# Redesigning a nanobody against a DUF4406 domain-containing protein

The target, a DUF4406 domain-containing protein (possibly just one domain of it): MKKLFISQQMRGRTNDEILTERRQAVQDVQRMIGEEVEPLNTFFTDYDGKPLEFLGKSIMMMAQADVVYFCKGWEDARGCRVERSAAENYDVKMVVSA

The starting nanobody: QVQLVESGGGLVQAGGSLRLSCAASGYTSSIGIMGWFRQAPGKEREGVAAMNLVRGLTLYADSVKGRFTISRDKGKNTVYLQMDSLKPEDTATYYCAAVIGDGPWSQADQWGQGTQVTVSS

Computed backbone of the complex, before any changes:
């Protein structure tokens, strides 16, 4: 089973909105690559550390991924922009919203 | 029944550009994913670029990412492959393909006849 990293905006969103987006991302990626994927747990509902530390944990999780998916609106989220730069510069396979 | 017709192939020098087109006709509302495969002599066919027409998602092969761009003409059933910074290893027959319904890109079941792209060094 392939590992999927999902980059999504968290701020200003409910847990249900975030989880629904993650489920859709799994379906979209599976259809595009033709293999089942398991999303890496980057949804930290109880995390209250520094934003930069959170981002560091996310990038460590991205290092385990076989494919990354950037959800619509990622451009507006500082953390997603950093994650995108890491994925691009380290040649991580991506499914991209057009 | 869907028909796919490719155009735009040819001979180009390394570093050059080509734009492929794929026009779909027939029951085109049933197409879920359209895109491009390629096959070089003596090699297995490989996916190049795909677009999920329903979700607006794209996927590229690692070897072409950053150089090739898949796009569509809204209101028409045409997808394009813009190929920039072409390399001799991009030489292949390029096939337009489509998935009918909700199937995955790997199970594309509609195919064009192919167009030759040759990149000279």
């Amino acid at each position: 089973m392939k590992k999927l990293f999902i980059s999504q905006q968290m701020r200003g969103r409910t847990n249900d909105e975030i989880l629904t987006e993650r489920r859709q991302a799994v379906q979209d990626v599976q259809r595009m690559i033709g293999e089942e994927v398991e999303p890496l747990n980057t949804f930290f509902t109880d995390y209250d550390g520094k934003p930069l530390e959170f981002l560091g944990k996310s990038i460590m999780m991205m290092a385990q991924a076989d494919v990354v998916y950037f959800c619509k609106g990622w451009e507006d989220a500082r953390g997603c922009r950093v994650e995108r730069s890491a994925a691009e510069n380290y040649d991580v396979k991506m499914v991209v919203s057009a | 029944q869907v028909q796919l017709v490719e155009s735009g192939g040819g001979l180009v020098q390394a570093g050059g550009s080509l734009r492929l087109s794929c026009a779909a006709s027939g029951y085109t509302s049933s197409i879920g994913i359209m895109g491009w495969f390629r096959q070089a002599p003596g090699k297995e066919r490989e996916g190049v670029a795909a677009m999920n027409l329903v979700r607006g998602l794209t996927l590229y092969a690692d070897s072409v990412k950053g150089r090739f761009t898949i796009s569509r003409d809204k209101g028409k059933n045409t997808v394009y492959l813009q190929m920039d910074s072409l390399k001799p290893e991009d030489t292949a027959t390029y096939y337009c393909a489509a998935v009918i319904g909700d199937g995955p890109w790997s199970q594309a079941d509609q195919w064009g006849q192919g167009t030759q792209v040759t990149v000279s060094s």

Residues are numbered sequentially along each chain, without an antibody numbering scheme. The site combines a helical stretch of the target, including Gln24, Asp28, Arg31, Met32 and Ile33, with its C-terminal tail, which ends at Ala98. The nanobody's CDR2 runs along the tail and reaches over to the helix, while CDR1 and CDR3 gather around target Arg31.

All structures and effects on binding here come from computation, not measurement. Each round applies script-chosen replacements to the best design so far and is compared with it.

## Round 1: Thr58Ser and Gly103Arg

Thr58 in CDR2 hydrogen-bonds to the backbone of target Val96 through both its backbone and its side chain. The backbone of Gly103 in CDR3 bonds to target Arg31.

The pair is predicted to bind better and is carried forward. Both backbone bonds survive, although Ser58 lacks threonine's side-chain bond. The contacts don't explain the gain, and this round cannot divide the credit.

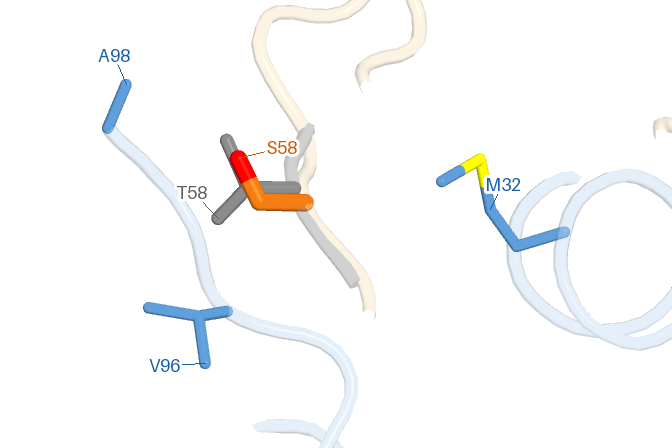
Thr58Ser beside target Met32, Val96 and Ala98, with the old side chain gray, the new one orange and the target's residues blue. Only one of the repeated predictions is pictured each time, with dashes for its possible hydrogen bonds; only those that persist from model to model count as bonds in the text.

## Round 2: Gly101Asp and Arg103Tyr

Both of these CDR3 positions use their backbones to hydrogen-bond with target Arg31.

This variant ranks far worse, and the model cannot place it reliably. An aspartate near an arginine sounds attractive, but the loop may need glycine's flexibility at 101. The tyrosine could equally be responsible.

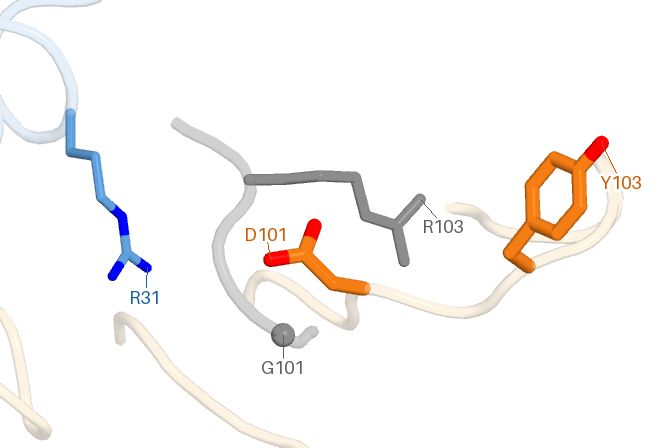
Gly101Asp and Arg103Tyr near target Arg31, laid onto the earlier design's pose.

## Round 3: Ser58Thr

Ser58 pairs backbone to backbone with target Val96, and this replacement restores the original residue.

The calculation disfavors it. The backbone bond stays, and binder Leu59 picks up contact with target Lys93, so the contacts offer no obvious cause. Still, the comparison isolates a preference for serine over threonine here.

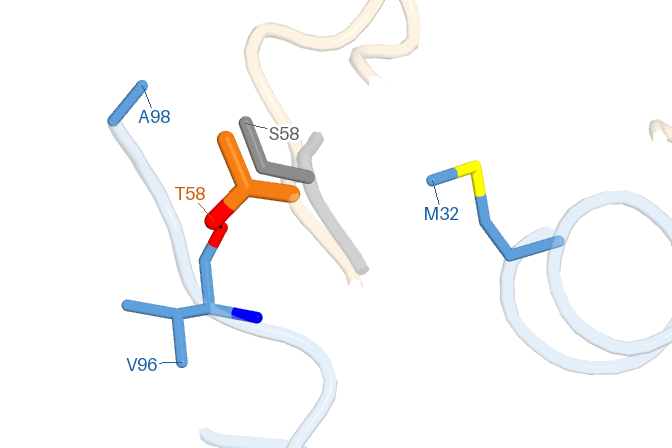
Ser58Thr with target Met32, Val96 and Ala98.

## Round 4: Arg103Glu

This reverses the charge of a CDR3 residue that meets target Arg31 only through its backbone.

The result is a poorer predicted binder. Glu103 keeps the backbone bond but forms no salt bridge with Arg31. Any preference for arginine is probably indirect, through loop shape or longer-range electrostatics.

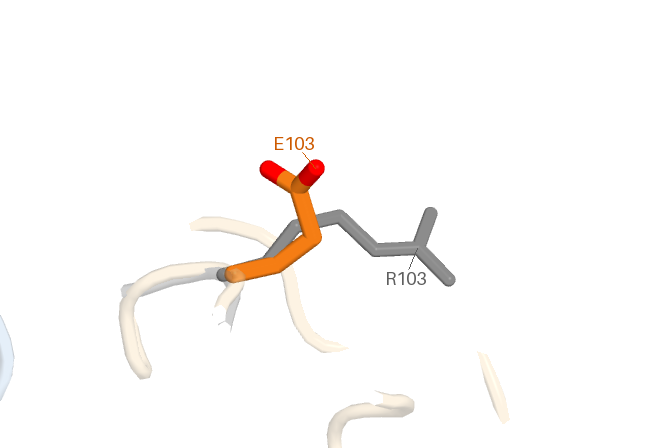
Arg103Glu, with no target residue close enough to be drawn.

## Round 5: Asp102Tyr

Asp102 in CDR3 bonds to target Arg31 through its backbone. The salt bridge it made in the starting design is no longer seen.

Tyrosine ranks worse, even though it keeps the bond and adds packing against Arg31. The ring may fit awkwardly in this loop, a cost the contacts alone would not reveal.

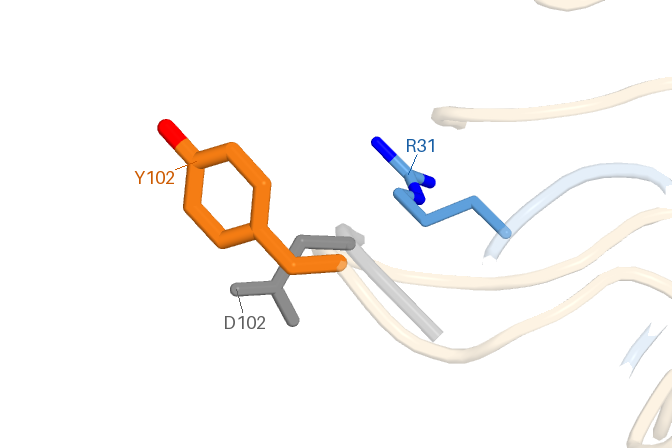
Asp102Tyr next to target Arg31.

## Round 6: Ile33Tyr and Arg55Tyr

The binder's Ile33, in CDR1, rests against target Arg31. Arg55 in CDR2 lies along target Gln24 and Asp28 and forms a salt bridge with the latter.

Predicted binding is far worse, with no dependable docked structure. Tyrosine cannot supply the positive charge that pairs with Asp28, which is a plausible cause, though the added bulk at 33 may also contribute.

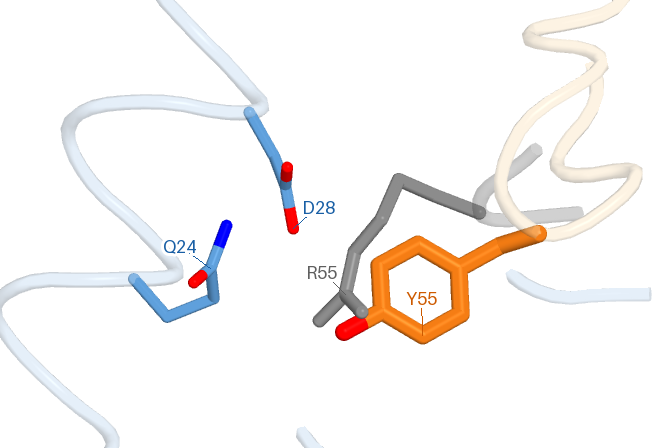
Arg55Tyr by target Gln24 and Asp28, overlaid on the earlier design's pose.

## Round 7: Asn52Tyr and Arg55Gly

Asn52 in CDR2 touches target Met32, while Arg55 provides the salt bridge to target Asp28.

The calculation strongly disfavors the pair and leaves the binding position uncertain. Glycine removes both the charge and the long chain that lay against the helix, and a ring at 52 might crowd Met32. Either could be enough.

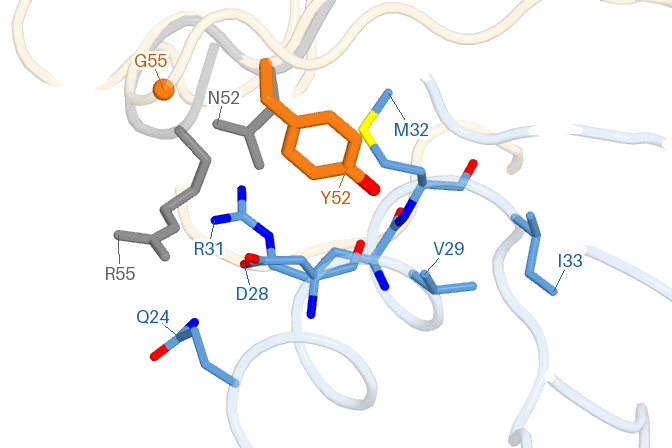
Asn52Tyr and Arg55Gly on the earlier design's pose, near target Gln24, Asp28, Arg31 and Met32.

## Round 8: Gly56Leu and Leu59Asn

Gly56 makes a backbone hydrogen bond with the target's last residue, Ala98. Leu59 sits against target Met32 and Ile33.

Together they rank far worse, and no trustworthy complex emerges. Asparagine puts a polar amide on a greasy patch, while leucine may strain a turn suited to glycine. The two effects can't be separated.

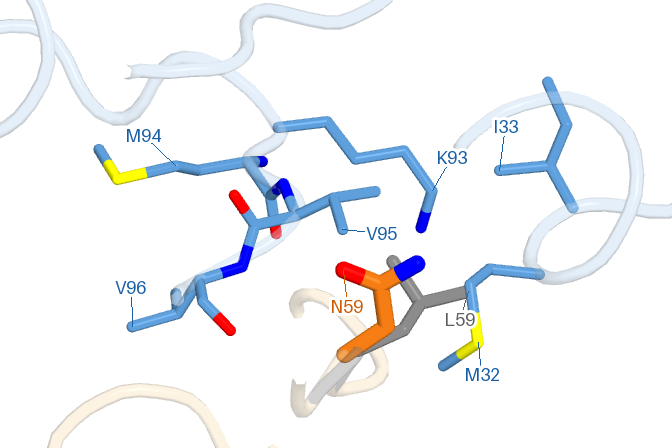
Leu59Asn superimposed on the earlier design's pose, among target Met32, Ile33 and Lys93 through Val96.

## Round 9: Ala50Pro and Ser106Thr

Ala50 in CDR2 only grazes target Met32, and Ser106 in CDR3 is similarly marginal at target Gly34.

The calculation favors this pair, which joins the best design so far. Pro50 now packs against Met32 and Thr106 against Gly34. Binder Met51 also reaches target Ala98, and Leu59 extends to target Lys93 and Val95.

Binder Leu57 loses touch with target Ser97, and the backbone bonds from 101 and 103 to Arg31 disappear. Slightly larger side chains filling small gaps seem to outweigh those losses, though neither replacement is tested alone.

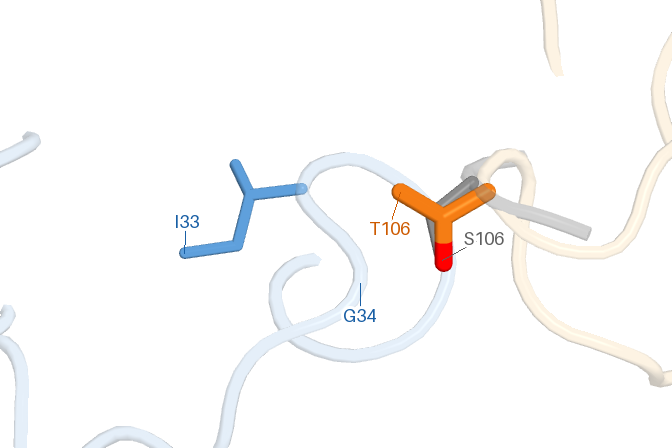
Ser106Thr beside target Ile33 and Gly34.

## Round 10: Leu59Phe and Asp102Tyr

Leu59 now contacts target Met32, Ile33, Lys93 and Val95, and Asp102 retains its backbone bond to target Arg31.

This design is predicted to bind worse. Phe59 touches the same residues as leucine. Tyr102 leans on Arg31 and the bonds from 101 and 103 return, but binder Pro104 loses its contact with that arginine. Tyr102 was already disfavored alone, so the phenylalanine need not be at fault.

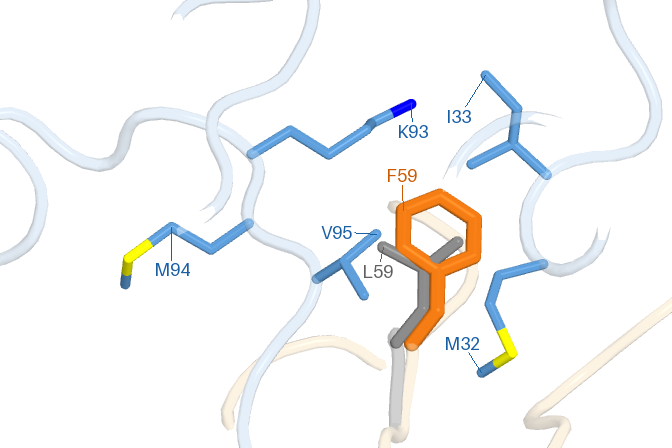
Leu59Phe with target Met32, Ile33, Lys93, Met94 and Val95.

## Round 11: Arg55Tyr and Thr106Met

Arg55 pairs with target Asp28 and touches Gln24, while Thr106 lies against target Gly34.

The variant is a far poorer predicted binder, and its placement is unreliable. Methionine may be too long for the space by Gly34, but the loss of Arg55 is the feature shared with rounds 6 and 7.

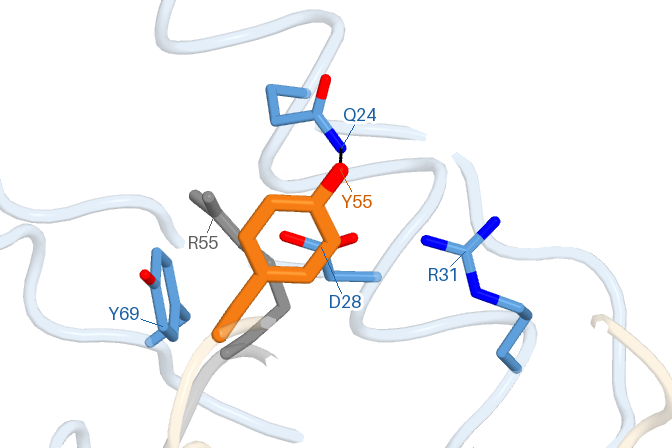
Arg55Tyr mapped onto the earlier design's pose, with target Gln24, Asp28, Arg31 and Tyr69.

## Round 12: Arg55Ser and Gly56Pro

These CDR2 neighbors supply, respectively, the salt bridge to target Asp28 and the backbone bond to target Ala98.

The ranking is far worse. Pro56 preserves the backbone bond, but Ser55 hardly reaches Asp28, and both the salt bridge and the Gln24 contact are gone. That points toward position 55, although proline could also strain the turn.

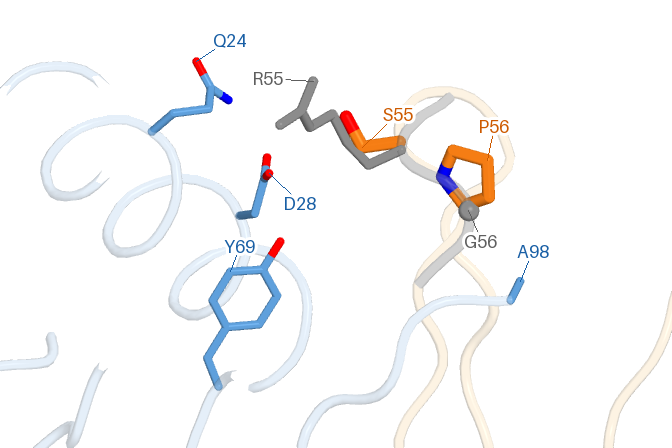
Arg55Ser and Gly56Pro near target Gln24, Asp28, Tyr69 and Ala98.

## Round 13: Ile33Ser and Ser58Arg

The binder's Ile33 packs against target Arg31, and Ser58 pairs with the backbone of target Val96.

The calculation strongly disfavors this combination. Arg58 keeps the pairing and adds a bond to the backbone of target Ser97, which Leu57 touches again. However, Ser33 makes no consistent contact, Pro104 leaves Arg31 and Met51 leaves Ala98. Losing nonpolar bulk at 33 likely loosens the fit around the helix, though Arg58 may share the blame.

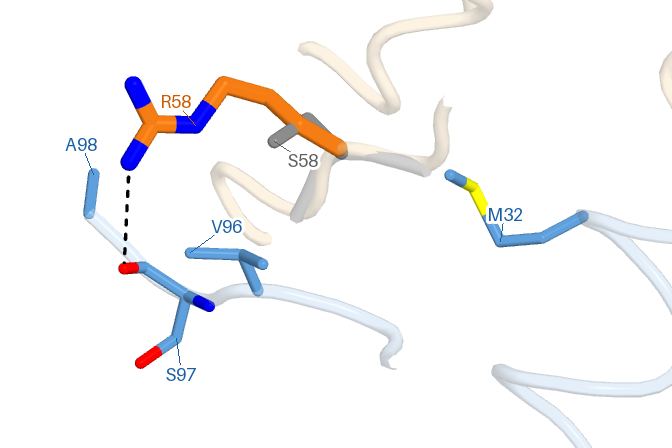
Ser58Arg alongside target Met32, Val96, Ser97 and Ala98.

## Round 14: Arg55Asn and Leu59Phe

Arg55 holds target Gln24 and Asp28, while Leu59 spans target Met32, Ile33, Lys93 and Val95.

The pair ranks worse. Asn55, short and neutral, only brushes Asp28. Phe59 trades Met32 for target Met94, and Leu57 regains Ser97. The missing salt bridge is again a likely cost, with the ring's own effect unresolved.

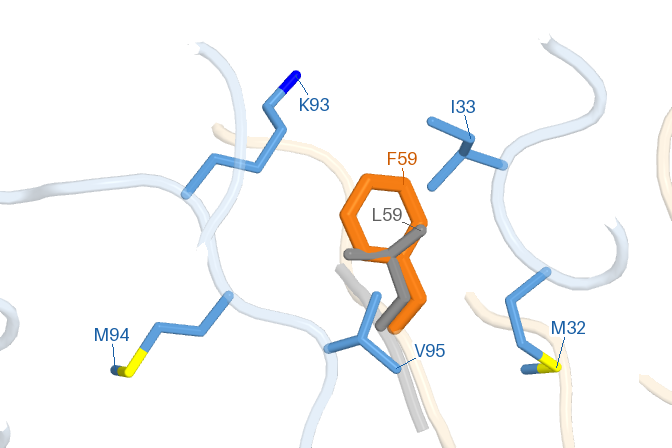
Leu59Phe amid target Met32, Ile33, Lys93, Met94 and Val95.

## Round 15: Ile33Leu and Ser58Tyr

The residues replaced are again the binder's Ile33, against target Arg31, and Ser58, bonded to target Val96.

Predicted binding is about the same, so the best design so far stays. Leu33 keeps the Arg31 contact, and Tyr58 adds packing on Val96 and Ala98 to its backbone bond. Met51 loses Ala98, while Leu57 regains Ser97 and positions 101 and 103 bond to Arg31 again. Position 58 can apparently accommodate a large residue, at least in this combination.

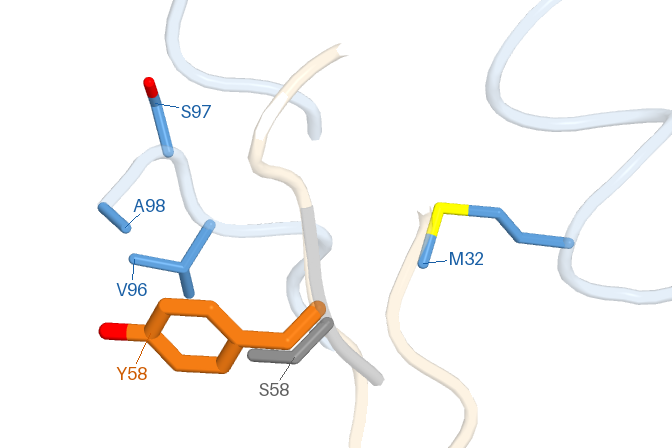
Ser58Tyr with target Met32, Val96, Ser97 and Ala98.

## Round 16: Ile33Phe

Here the binder's Ile33, whose target partner is Arg31, is replaced on its own.

Phenylalanine ranks better and is kept. Its ring covers both Arg31 and Met32, while binder Leu59 gains contact with target Val67 and framework Tyr60 with target Val96. A broad nonpolar face probably suits the methionine and the aliphatic stem of the arginine. The tyrosine in round 6 came with the loss of Arg55, so it was no clean test of a ring here.

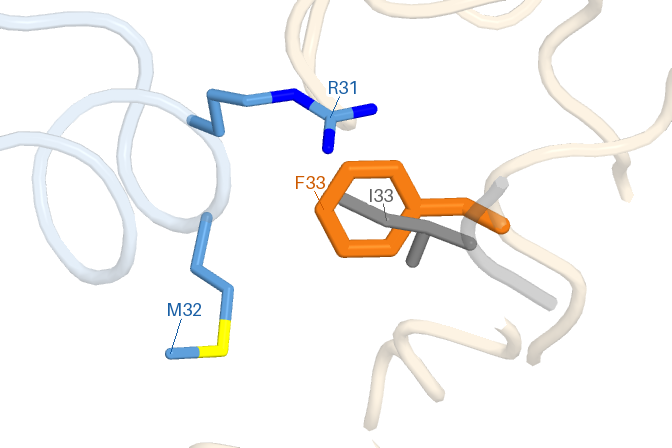
Ile33Phe against target Arg31 and Met32.

## Round 17: Phe33Ile and Ser58Thr

Phe33 covers target Arg31 and Met32, and Ser58 bonds to target Val96. Both return to their starting identities.

The result is a poorer predicted binder. Thr58 keeps the backbone bond and touches target Ala98, but both position 33 and Leu59 lose contact with Met32. This agrees with the single replacements in rounds 3 and 16.

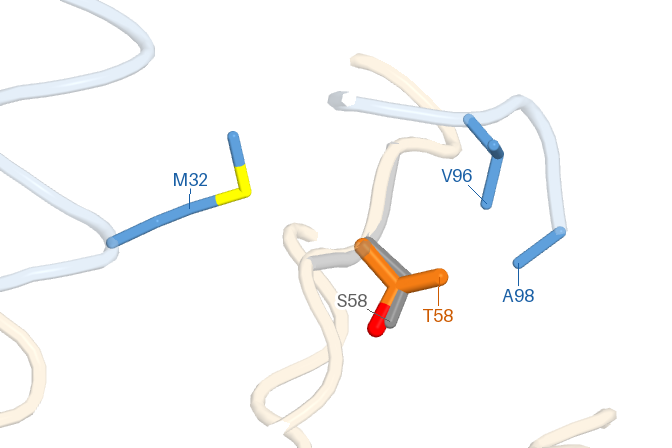
Ser58Thr near target Met32, Val96 and Ala98.

## Round 18: Leu59Ile and Asp102Lys

Leu59 sits among target Met32, Val67, Lys93, Met94 and Val95, and the backbone of Asp102 bonds to target Arg31.

The ranking is essentially unchanged, and the pair is not adopted. Ile59 exchanges Val95 for target Ile33 while filling much the same hollow. Lys102 keeps the backbone bond, suggesting that a negative charge is not essential there, unless the two replacements offset each other.

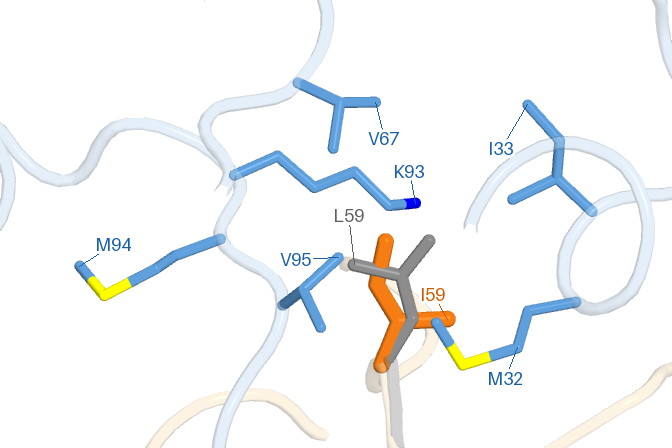
Leu59Ile surrounded by target Met32, Ile33, Val67, Lys93, Met94 and Val95.

## The final design and what the target wants

The best design overall comes from round 16 and carries Ile33Phe, Ala50Pro, Thr58Ser, Gly103Arg and Ser106Thr. It ranks far better than the start, and its predicted interface is confident.

Its sequence: QVQLVESGGGLVQAGGSLRLSCAASGYTSSIGFMGWFRQAPGKEREGVAPMNLVRGLSLYADSVKGRFTISRDKGKNTVYLQMDSLKPEDTATYYCAAVIGDRPWTQADQWGQGTQVTVSS

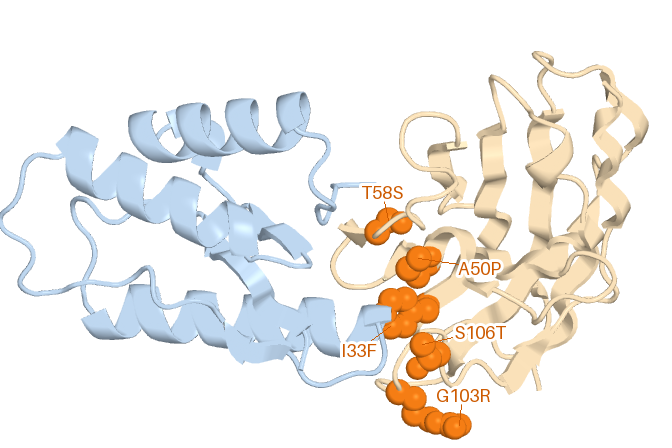
The whole final complex, with the target pale blue, the binder pale orange and the side chains that differ from the start as orange spheres.

The predictions favor nonpolar cover over target Arg31 and Met32. Phe33 is the clearest gain, supported by Pro50, Pro104 and Trp105, with Thr106 against target Gly34. Between the helix and the tail they favor an aliphatic residue at binder position 59, with leucine and isoleucine both appearing acceptable.

They also favor keeping Arg55, long and positively charged, opposite target Asp28. Every variant without it ranks worse, though each carries a second replacement. Along the tail, Gly56 and Ser58 provide backbone bonds to target Ala98 and Val96, with serine preferred to threonine, and Leu57 packs against target Asp28, Tyr69 and Val95. In the framework, Asp62 forms a salt bridge with target Lys93, and Lys65 bonds to the backbone of target Asp91.

CDR3 hydrogen-bonds to target Arg31 through its backbone, and the calculation gives no sign that more acidic residues help there. It disfavors Glu103 and Tyr102 individually, and combinations that put a small polar residue at 33 or 59. Extra contacts alone are a poor guide, since several variants gain them and still rank worse.